Tuning a Minibinder Against a Four Helix Bundle Protein

A methionine, flexible and sulfur-bearing, begins the chain of our target, a four helix bundle protein from Pseudomonadota. It lies beside a helical surface that mixes nonpolar and charged side chains.

Target sequence: MQLVEAVYRATASFPSDERLGLMAQMRRAAVSVPSNIAEGAARRSTSDYLRHLSFARGSLAELSTQLEIARRLGFHDSAADAELLDRTYARLNALIRSHERRIREPDVSSESPIPDPQSHA

Starting minibinder, 71 residues: SSGRPARAIAAVLSVVSEDPEFIRRAERAGRLLDEGVDDDDEVRALARAIAGGNPDLADELFLLYRRVRRQ

Computed backbone of the complex, before any changes:
Amino acid sequence: MQLVEAVYRATASFPSDERLGLMAQMRRAAVSVPSNIAEGAARRSTSDYLRHLSFARGSLAELSTQLEIARRLGFHDSAADAELLDRTYARLNALIRSHERRIREPDVSSESPIPDPQSHA
Amino acid sequence: SSGRPARAIAAVLSVVSEDPEFIRRAERAGRLLDEGVDDDDEVRALARAIAGGNPDLADELFLLYRRVRRQ
Repeated sequence: MQLVEAVYRATASFPSDERLGLMAQMRRAAVSVPSNIAEGAARRSTSDYLRHLSFARGSLAELSTQLEIARRLGFHDSAADAELLDRTYARLNALIRSHERRIREPDVSSESPIPDPQSHA
Repeated sequence: SSGRPARAIAAVLSVVSEDPEFIRRAERAGRLLDEGVDDDDEVRALARAIAGGNPDLADELFLLYRRVRRQ
């Protein structure tokens, strides 16, 4: 199931006063994932691609936290949505790792490959 | 060969989709964009088809497809 569709469906049941709060933040994070992947894939540099994939991973981490908040507040509780997020993380990490193996030298970006918040441990 | 829109859509789908039917529809949309079939009404119709009747999702997918086309 499409990640963005799942988030829009999940947040559709939120209380209407969450429209400027948690619902809006979750929908923005959900759309940022494909947007950053698409931006990165359009770049010529593998280093720029990896940078945008790292932004997408950050958006998934934000979305995961927000889904847990929604669950704890009783707005939404779906094991299937949580599992979809987890599988999406795994696929994004696989994509990042495949491009990290292709980097022998960064050629257009001053940043090294994915520096910090969840590098390979 | 496919252009940048089709490659960008394929990269997105490799991460965010598990539905083969959505993947096939979205890849077809990417190929139509590569071929220059890309006025806003057609792009919006493609976004709606992928969104499965969710208008907010359709709007966000429309912006994604336009952004990919523009690059």

Every structure here is generated by a model and every effect on binding is predicted from those structures, so nothing is measured. All mutations are in the binder, and target residues are always marked as such.

1. Does E60→V confer improved recognition of the target? Prediction: Yes, recognition improves greatly. The starting design has no reliable binding mode, whereas this mutant docks with V60, in helix 4, against target M1 and V4. A nonpolar side chain probably suits this greasy patch better than a charge, which is costly to bury. The mutant becomes the running best.

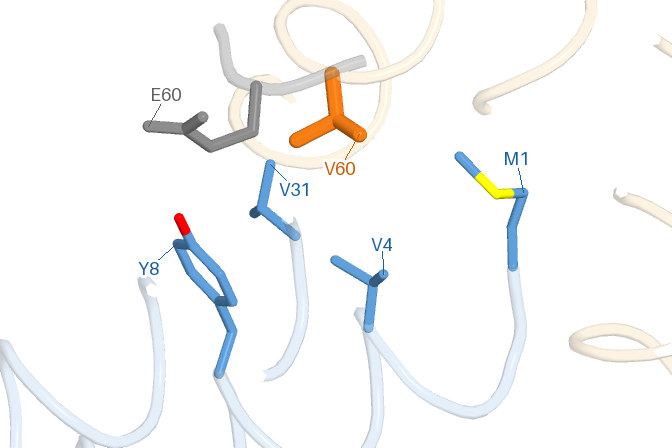
E60→V is shown with the old side chain in gray, the new one in orange, and target M1, V4, Y8 and V31 in blue. Here and below, any dashes link polar atoms that lie close in one sampled model; the text goes by what most predictions agree on, which may be fewer bonds.

2. Suppose A6→V and I50→T were present. Would the design become a poorer binder? Prediction: No, a far better one. Neither position, in helices 1 and 3 respectively, touches the target steadily before or after. Elsewhere, binder A8 meets target A38, binder V16 loses its packing and backbone hydrogen bond with target L3, and binder R4 is no longer near target R44. Less charge repulsion may help, but the contacts do not clearly explain the gain. Both mutations carry forward.

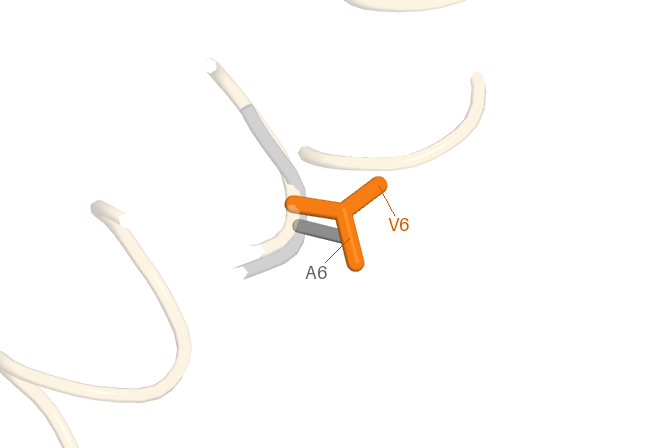
A6→V is shown, with no target residue near enough to draw.

3. Do R4→L and V15→Y compromise binding relative to the running best? Prediction: Yes, severely. In helix 1, R4 only grazes target A42, while V15 nestles against target I37 and L92 and hydrogen bonds through its backbone to target R91. The mutant has no dependable placement. Tyrosine may be too large here, though its effect is not isolated.

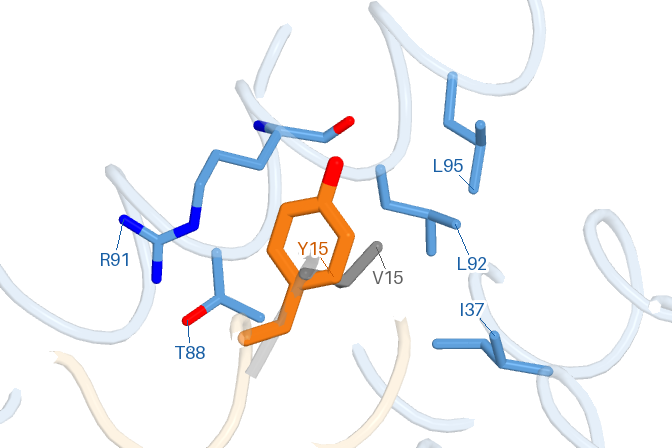
V15→Y is laid onto the earlier design's pose, beside target I37, R91 and L92.

4. Would you expect V12→I and E18→D to help this binder engage the target? Prediction: No, they should greatly hinder engagement. V12, in helix 1, rests on target P34, I37 and A38, and loop residue E18 forms salt bridges with target R87 and R91. Both mutations preserve chemical character, yet the docking becomes uncertain, suggesting that exact size matters at one or both positions.

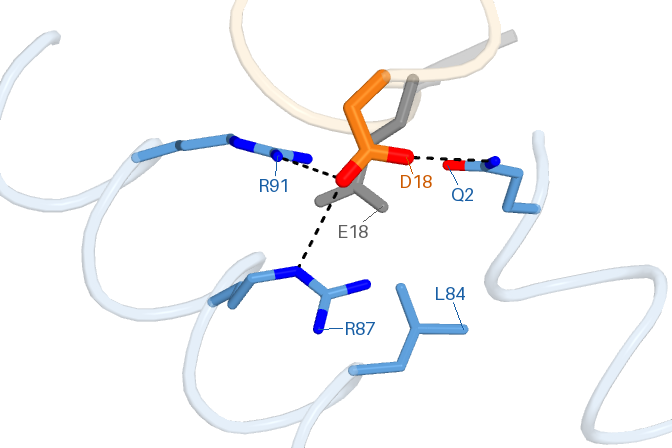
E18→D is shown with target Q2, L84, R87 and R91.

5. Do V15→W and Q71→W confer improved recognition? Prediction: No, recognition worsens sharply. The binder's last residue, Q71, only brushes target A42, whereas V15 fits against target I37 and L92. With both tryptophans, no convincing complex forms. Crowding at position 15 is the likelier cause.

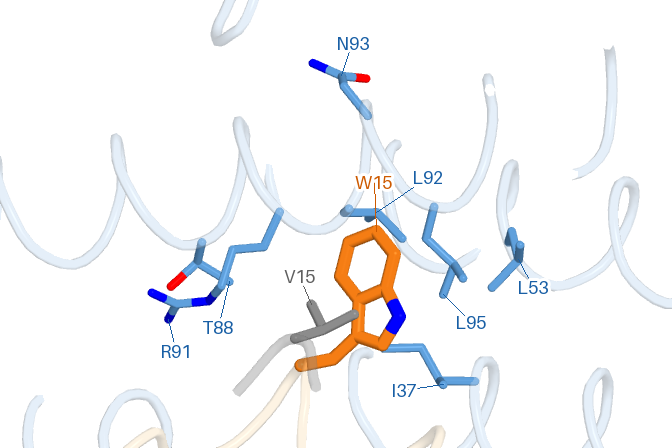
V15→W is laid onto the earlier design's pose, near target I37, R91, L92 and L95.

6. Suppose E18→D were present alone. Would the design become a poorer binder? Prediction: Yes, a far poorer one. E18 pairs with target R87 and R91, lies against the latter, and hydrogen bonds through its backbone to target Q2. Aspartate keeps the charge, but the binder loses its defined position. Being one methylene shorter, it probably cannot reach the arginines while the backbone stays in place. This mutation could by itself account for mutant 4.

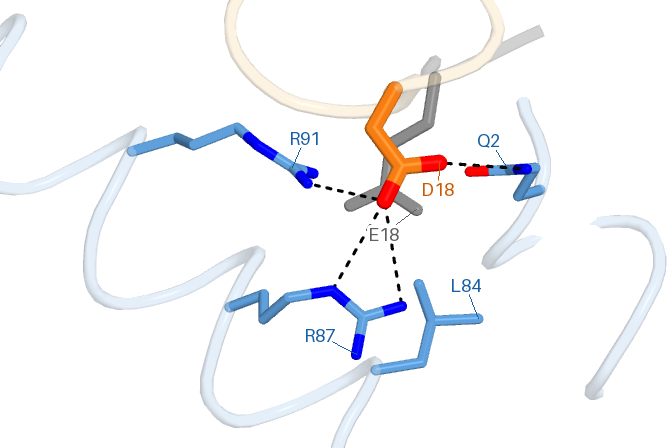
E18→D appears beside target Q2, L84, R87 and R91.

7. Do S17→F and F22→L compromise binding relative to the running best? Prediction: Yes, badly. Loop residue S17 hydrogen bonds to the backbone of target M1, and F22, in helix 2, presses on the same methionine. The mutant finds no settled arrangement. Losing the hydroxyl, crowding the loop or trimming position 22 could each be responsible.

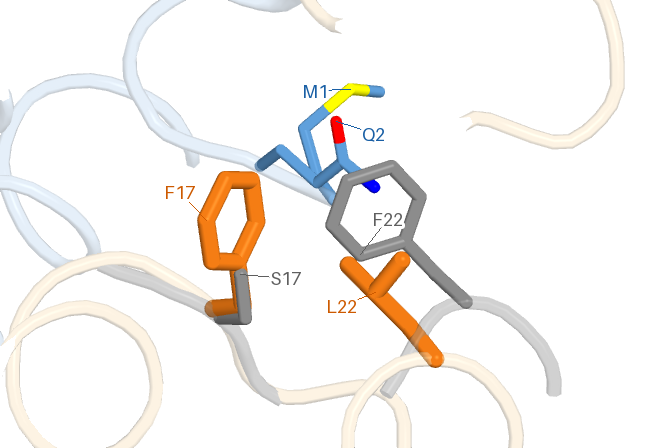
S17→F and F22→L are shown with target M1 and Q2.

8. Would you expect A11→V and S14→L to help engagement? Prediction: No, they should hinder it greatly. In helix 1, A11 skims target I37, A41 and Y49, and S14 skims target R91 and L95. Enlarging both leaves no trustworthy docking, so light contact may not mean spare room.

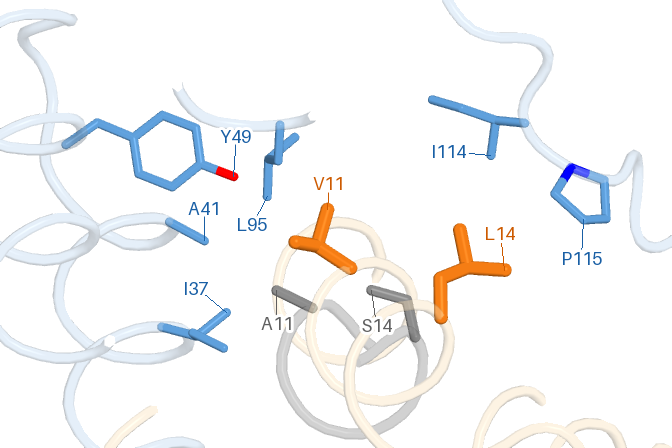
A11→V and S14→L are shown near target I37, A41, Y49 and L95.

9. Do D19→H and Q71→L confer improved recognition? Prediction: No, recognition becomes far worse. Both are loop residues with marginal contacts, D19 to target Q2 and Q71 to target A42. The mutant cannot be placed reliably, which such faint contacts do not explain.

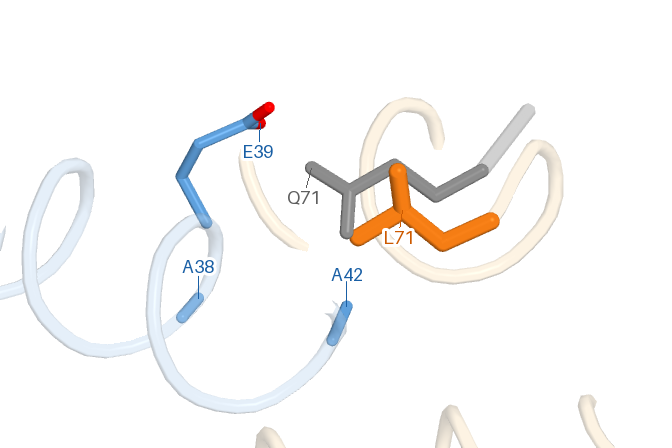
Q71→L is shown with target A38, E39 and A42.

10. Suppose E18→V and R67→A were present. Would the design become a poorer binder? Prediction: Yes, a much poorer one. E18 forms salt bridges with target R87 and R91, as R67, in helix 4, does with target E39. Neither replacement can pair with a charge, which probably explains why no clear binding mode remains.

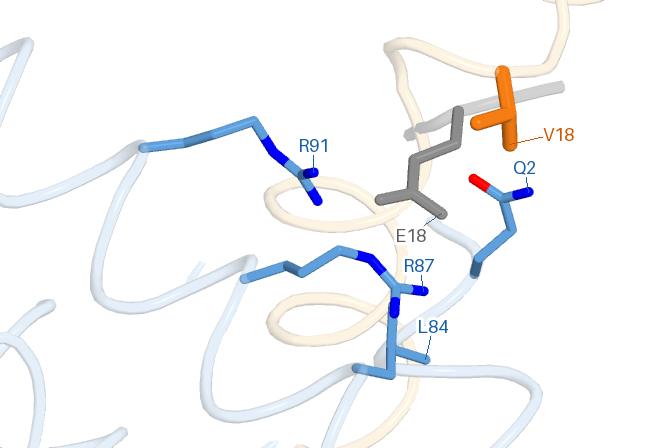
E18→V is laid onto the earlier design's pose, beside target Q2, L84, R87 and R91.

11. Do A8→Y and V15→E compromise binding relative to the running best? Prediction: Yes, heavily. In helix 1, A8 sits against target A38, and V15 against target I37 and L92. The mutant's placement is unresolved. A ring may crowd the first spot, and a carboxylate is probably unwelcome in the nonpolar second.

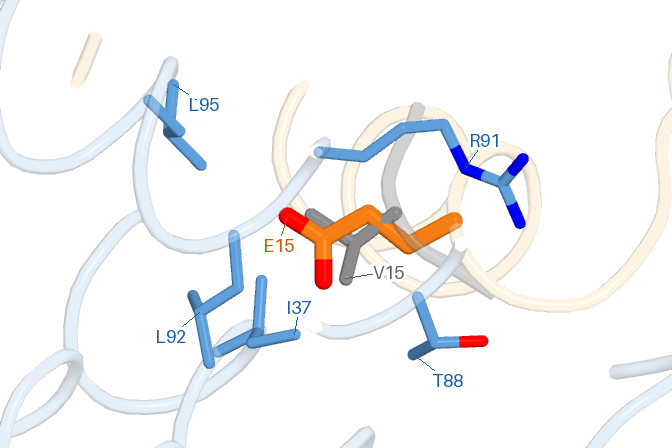
V15→E is laid onto the earlier design's pose, near target I37, R91 and L92.

12. Would you expect V12→L and L57→V to help engagement? Prediction: No, they should hinder it greatly. The mutant still docks, but L12 keeps target P34 while losing target I37 and A38. In helix 4, V57 touches target M1 and E5, just as leucine does. Binder L64 gains target P34 and S35, while binder S17 loses its hydrogen bond to target M1. Leucine's shape may unseat helix 1, though L57→V could contribute.

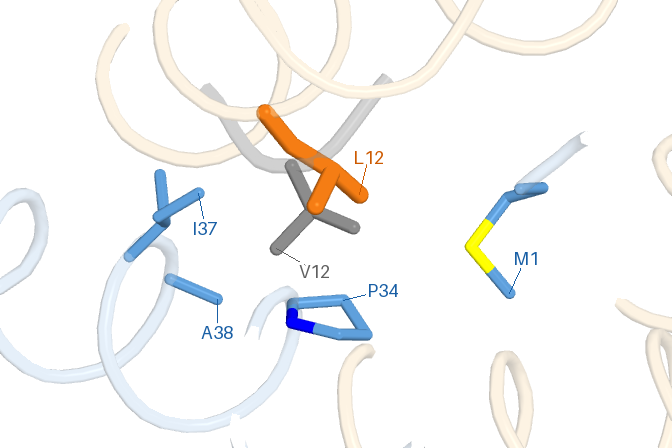
V12→L is shown with target M1, P34, I37 and A38.

13. Do E18→Q and Q71→R confer improved recognition? Prediction: No, recognition falls steeply. The modelled complex is no longer dependable. Glutamine has the reach of E18 but lacks the charge to form salt bridges with target R87 and R91. That seems a likelier cause than replacing Q71, which hardly meets target A42.

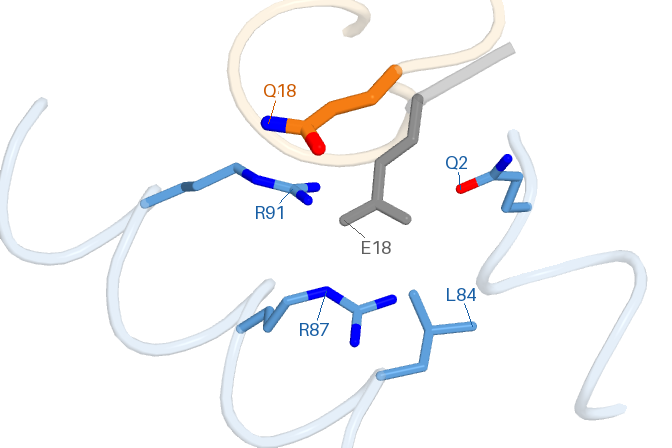
E18→Q is shown with target Q2, L84, R87 and R91.

14. Suppose V15→R and L61→I were present. Would the design become a poorer binder? Prediction: Yes, poorer by far. V15 contacts target I37 and L92, and L61, in helix 4, leans on target M1. No firm docking survives. Arginine is probably too long and polar for position 15, and isoleucine's different branching may also disturb packing.

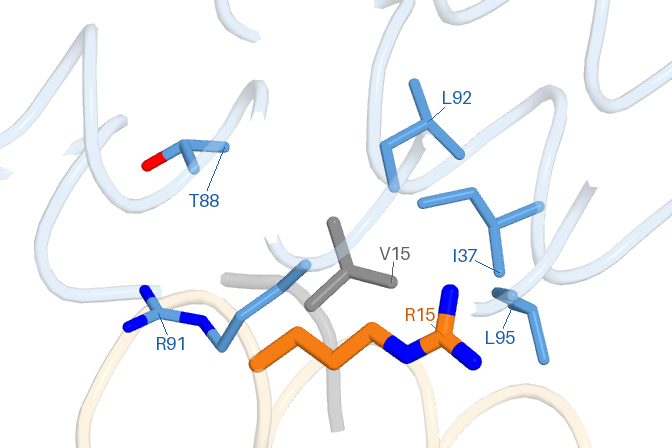
V15→R is laid onto the earlier design's pose, beside target I37, R91 and L92.

15. Does D56→L compromise binding relative to the running best? Prediction: Yes, it does. Position 56, in helix 4, lies against target Y8 with either side chain, so the added nonpolar bulk finds no new partner. Binder R4 also returns to the vicinity of target R44, and their repulsion may contribute. Mutant 2 remains the running best.

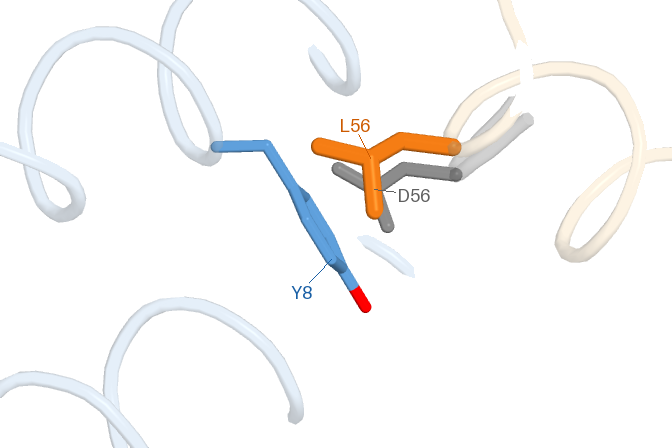
D56→L is shown with target Y8.

16. Would you expect D19→S and F22→V to help engagement? Prediction: No, they should hinder it severely. D19 scarcely reaches target Q2, but F22 rests against target M1, and the mutant lacks a credible fit. As in mutant 7, losing the aromatic ring is a plausible cause, though neither mutant isolates it.

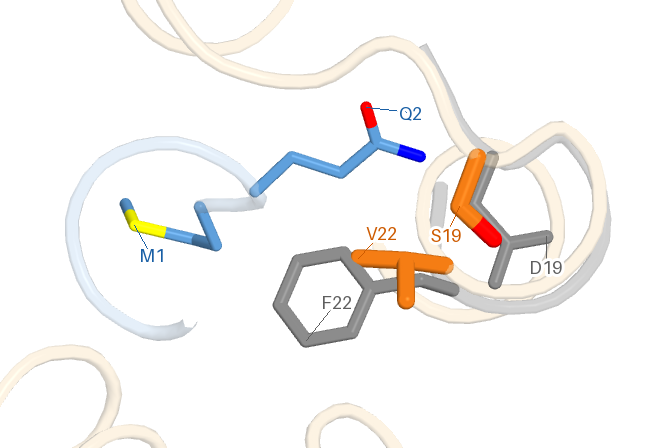
D19→S and F22→V are shown with target M1 and Q2.

17. Do L13→M and D56→A confer improved recognition? Prediction: Yes, recognition improves. In helix 1, L13 has no consistent target contact, whereas M13 reaches target M1. A56 retains the contact with target Y8. Binder V16 regains its backbone hydrogen bond with target L3 and binder E18 meets target L84, while binder A8 and L57 lose target A38 and E5, respectively. A flexible methionine may help enclose the target's terminus, but neither mutation can be credited alone. Both are kept.

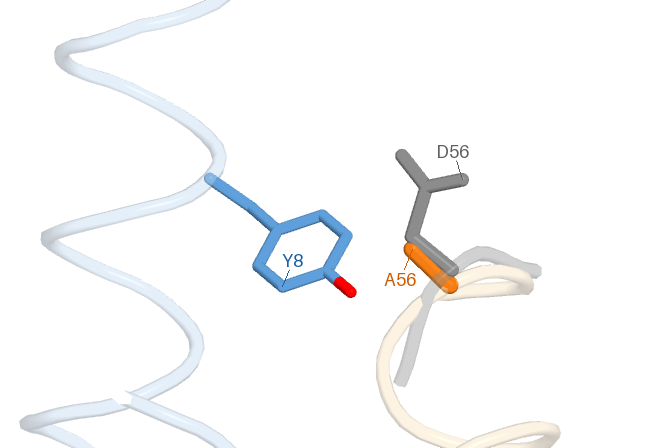
D56→A is shown with target Y8.

Mutant 17 is the best design overall and is predicted to bind far better than the start. It carries A6→V, L13→M, I50→T, D56→A and E60→V.

Final sequence: SSGRPVRAIAAVMSVVSEDPEFIRRAERAGRLLDEGVDDDDEVRALARATAGGNPALADVLFLLYRRVRRQ

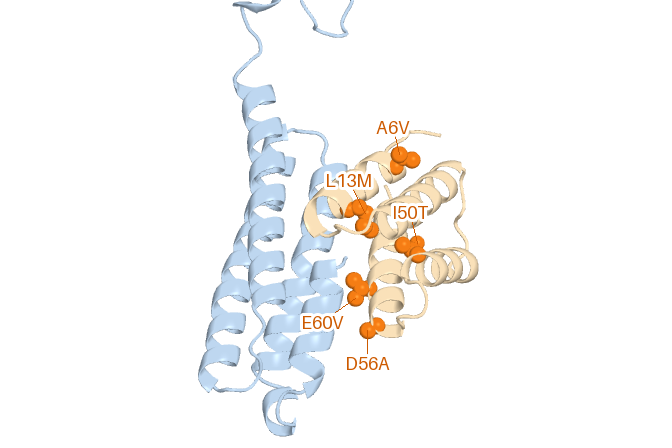
The final complex is shown with the target in pale blue, the binder in pale orange, and side chains that differ from the start as orange spheres.

What does this target want from a binder? The predictions favor a nonpolar enclosure for target M1, built from binder M13, V16, F22, L57, V60 and L61, with the clearest evidence for valine over glutamate at position 60. Hydrogen bonds from S17 and the backbone of V16 hold the target's N-terminal backbone. Along helix 1, compact valines at 12 and 15 suit the surface around target I37. Position 18 appears to need both the length and the charge of glutamate to engage target R87 and R91, while binder R67 complements target E39.

The predictions disfavor aspartate at 18 and leucine at 56. Paired mutations also suggest avoiding bulk or charge at 15, larger side chains at 8, 11, 12, 14 and 17, and loss of the ring at 22.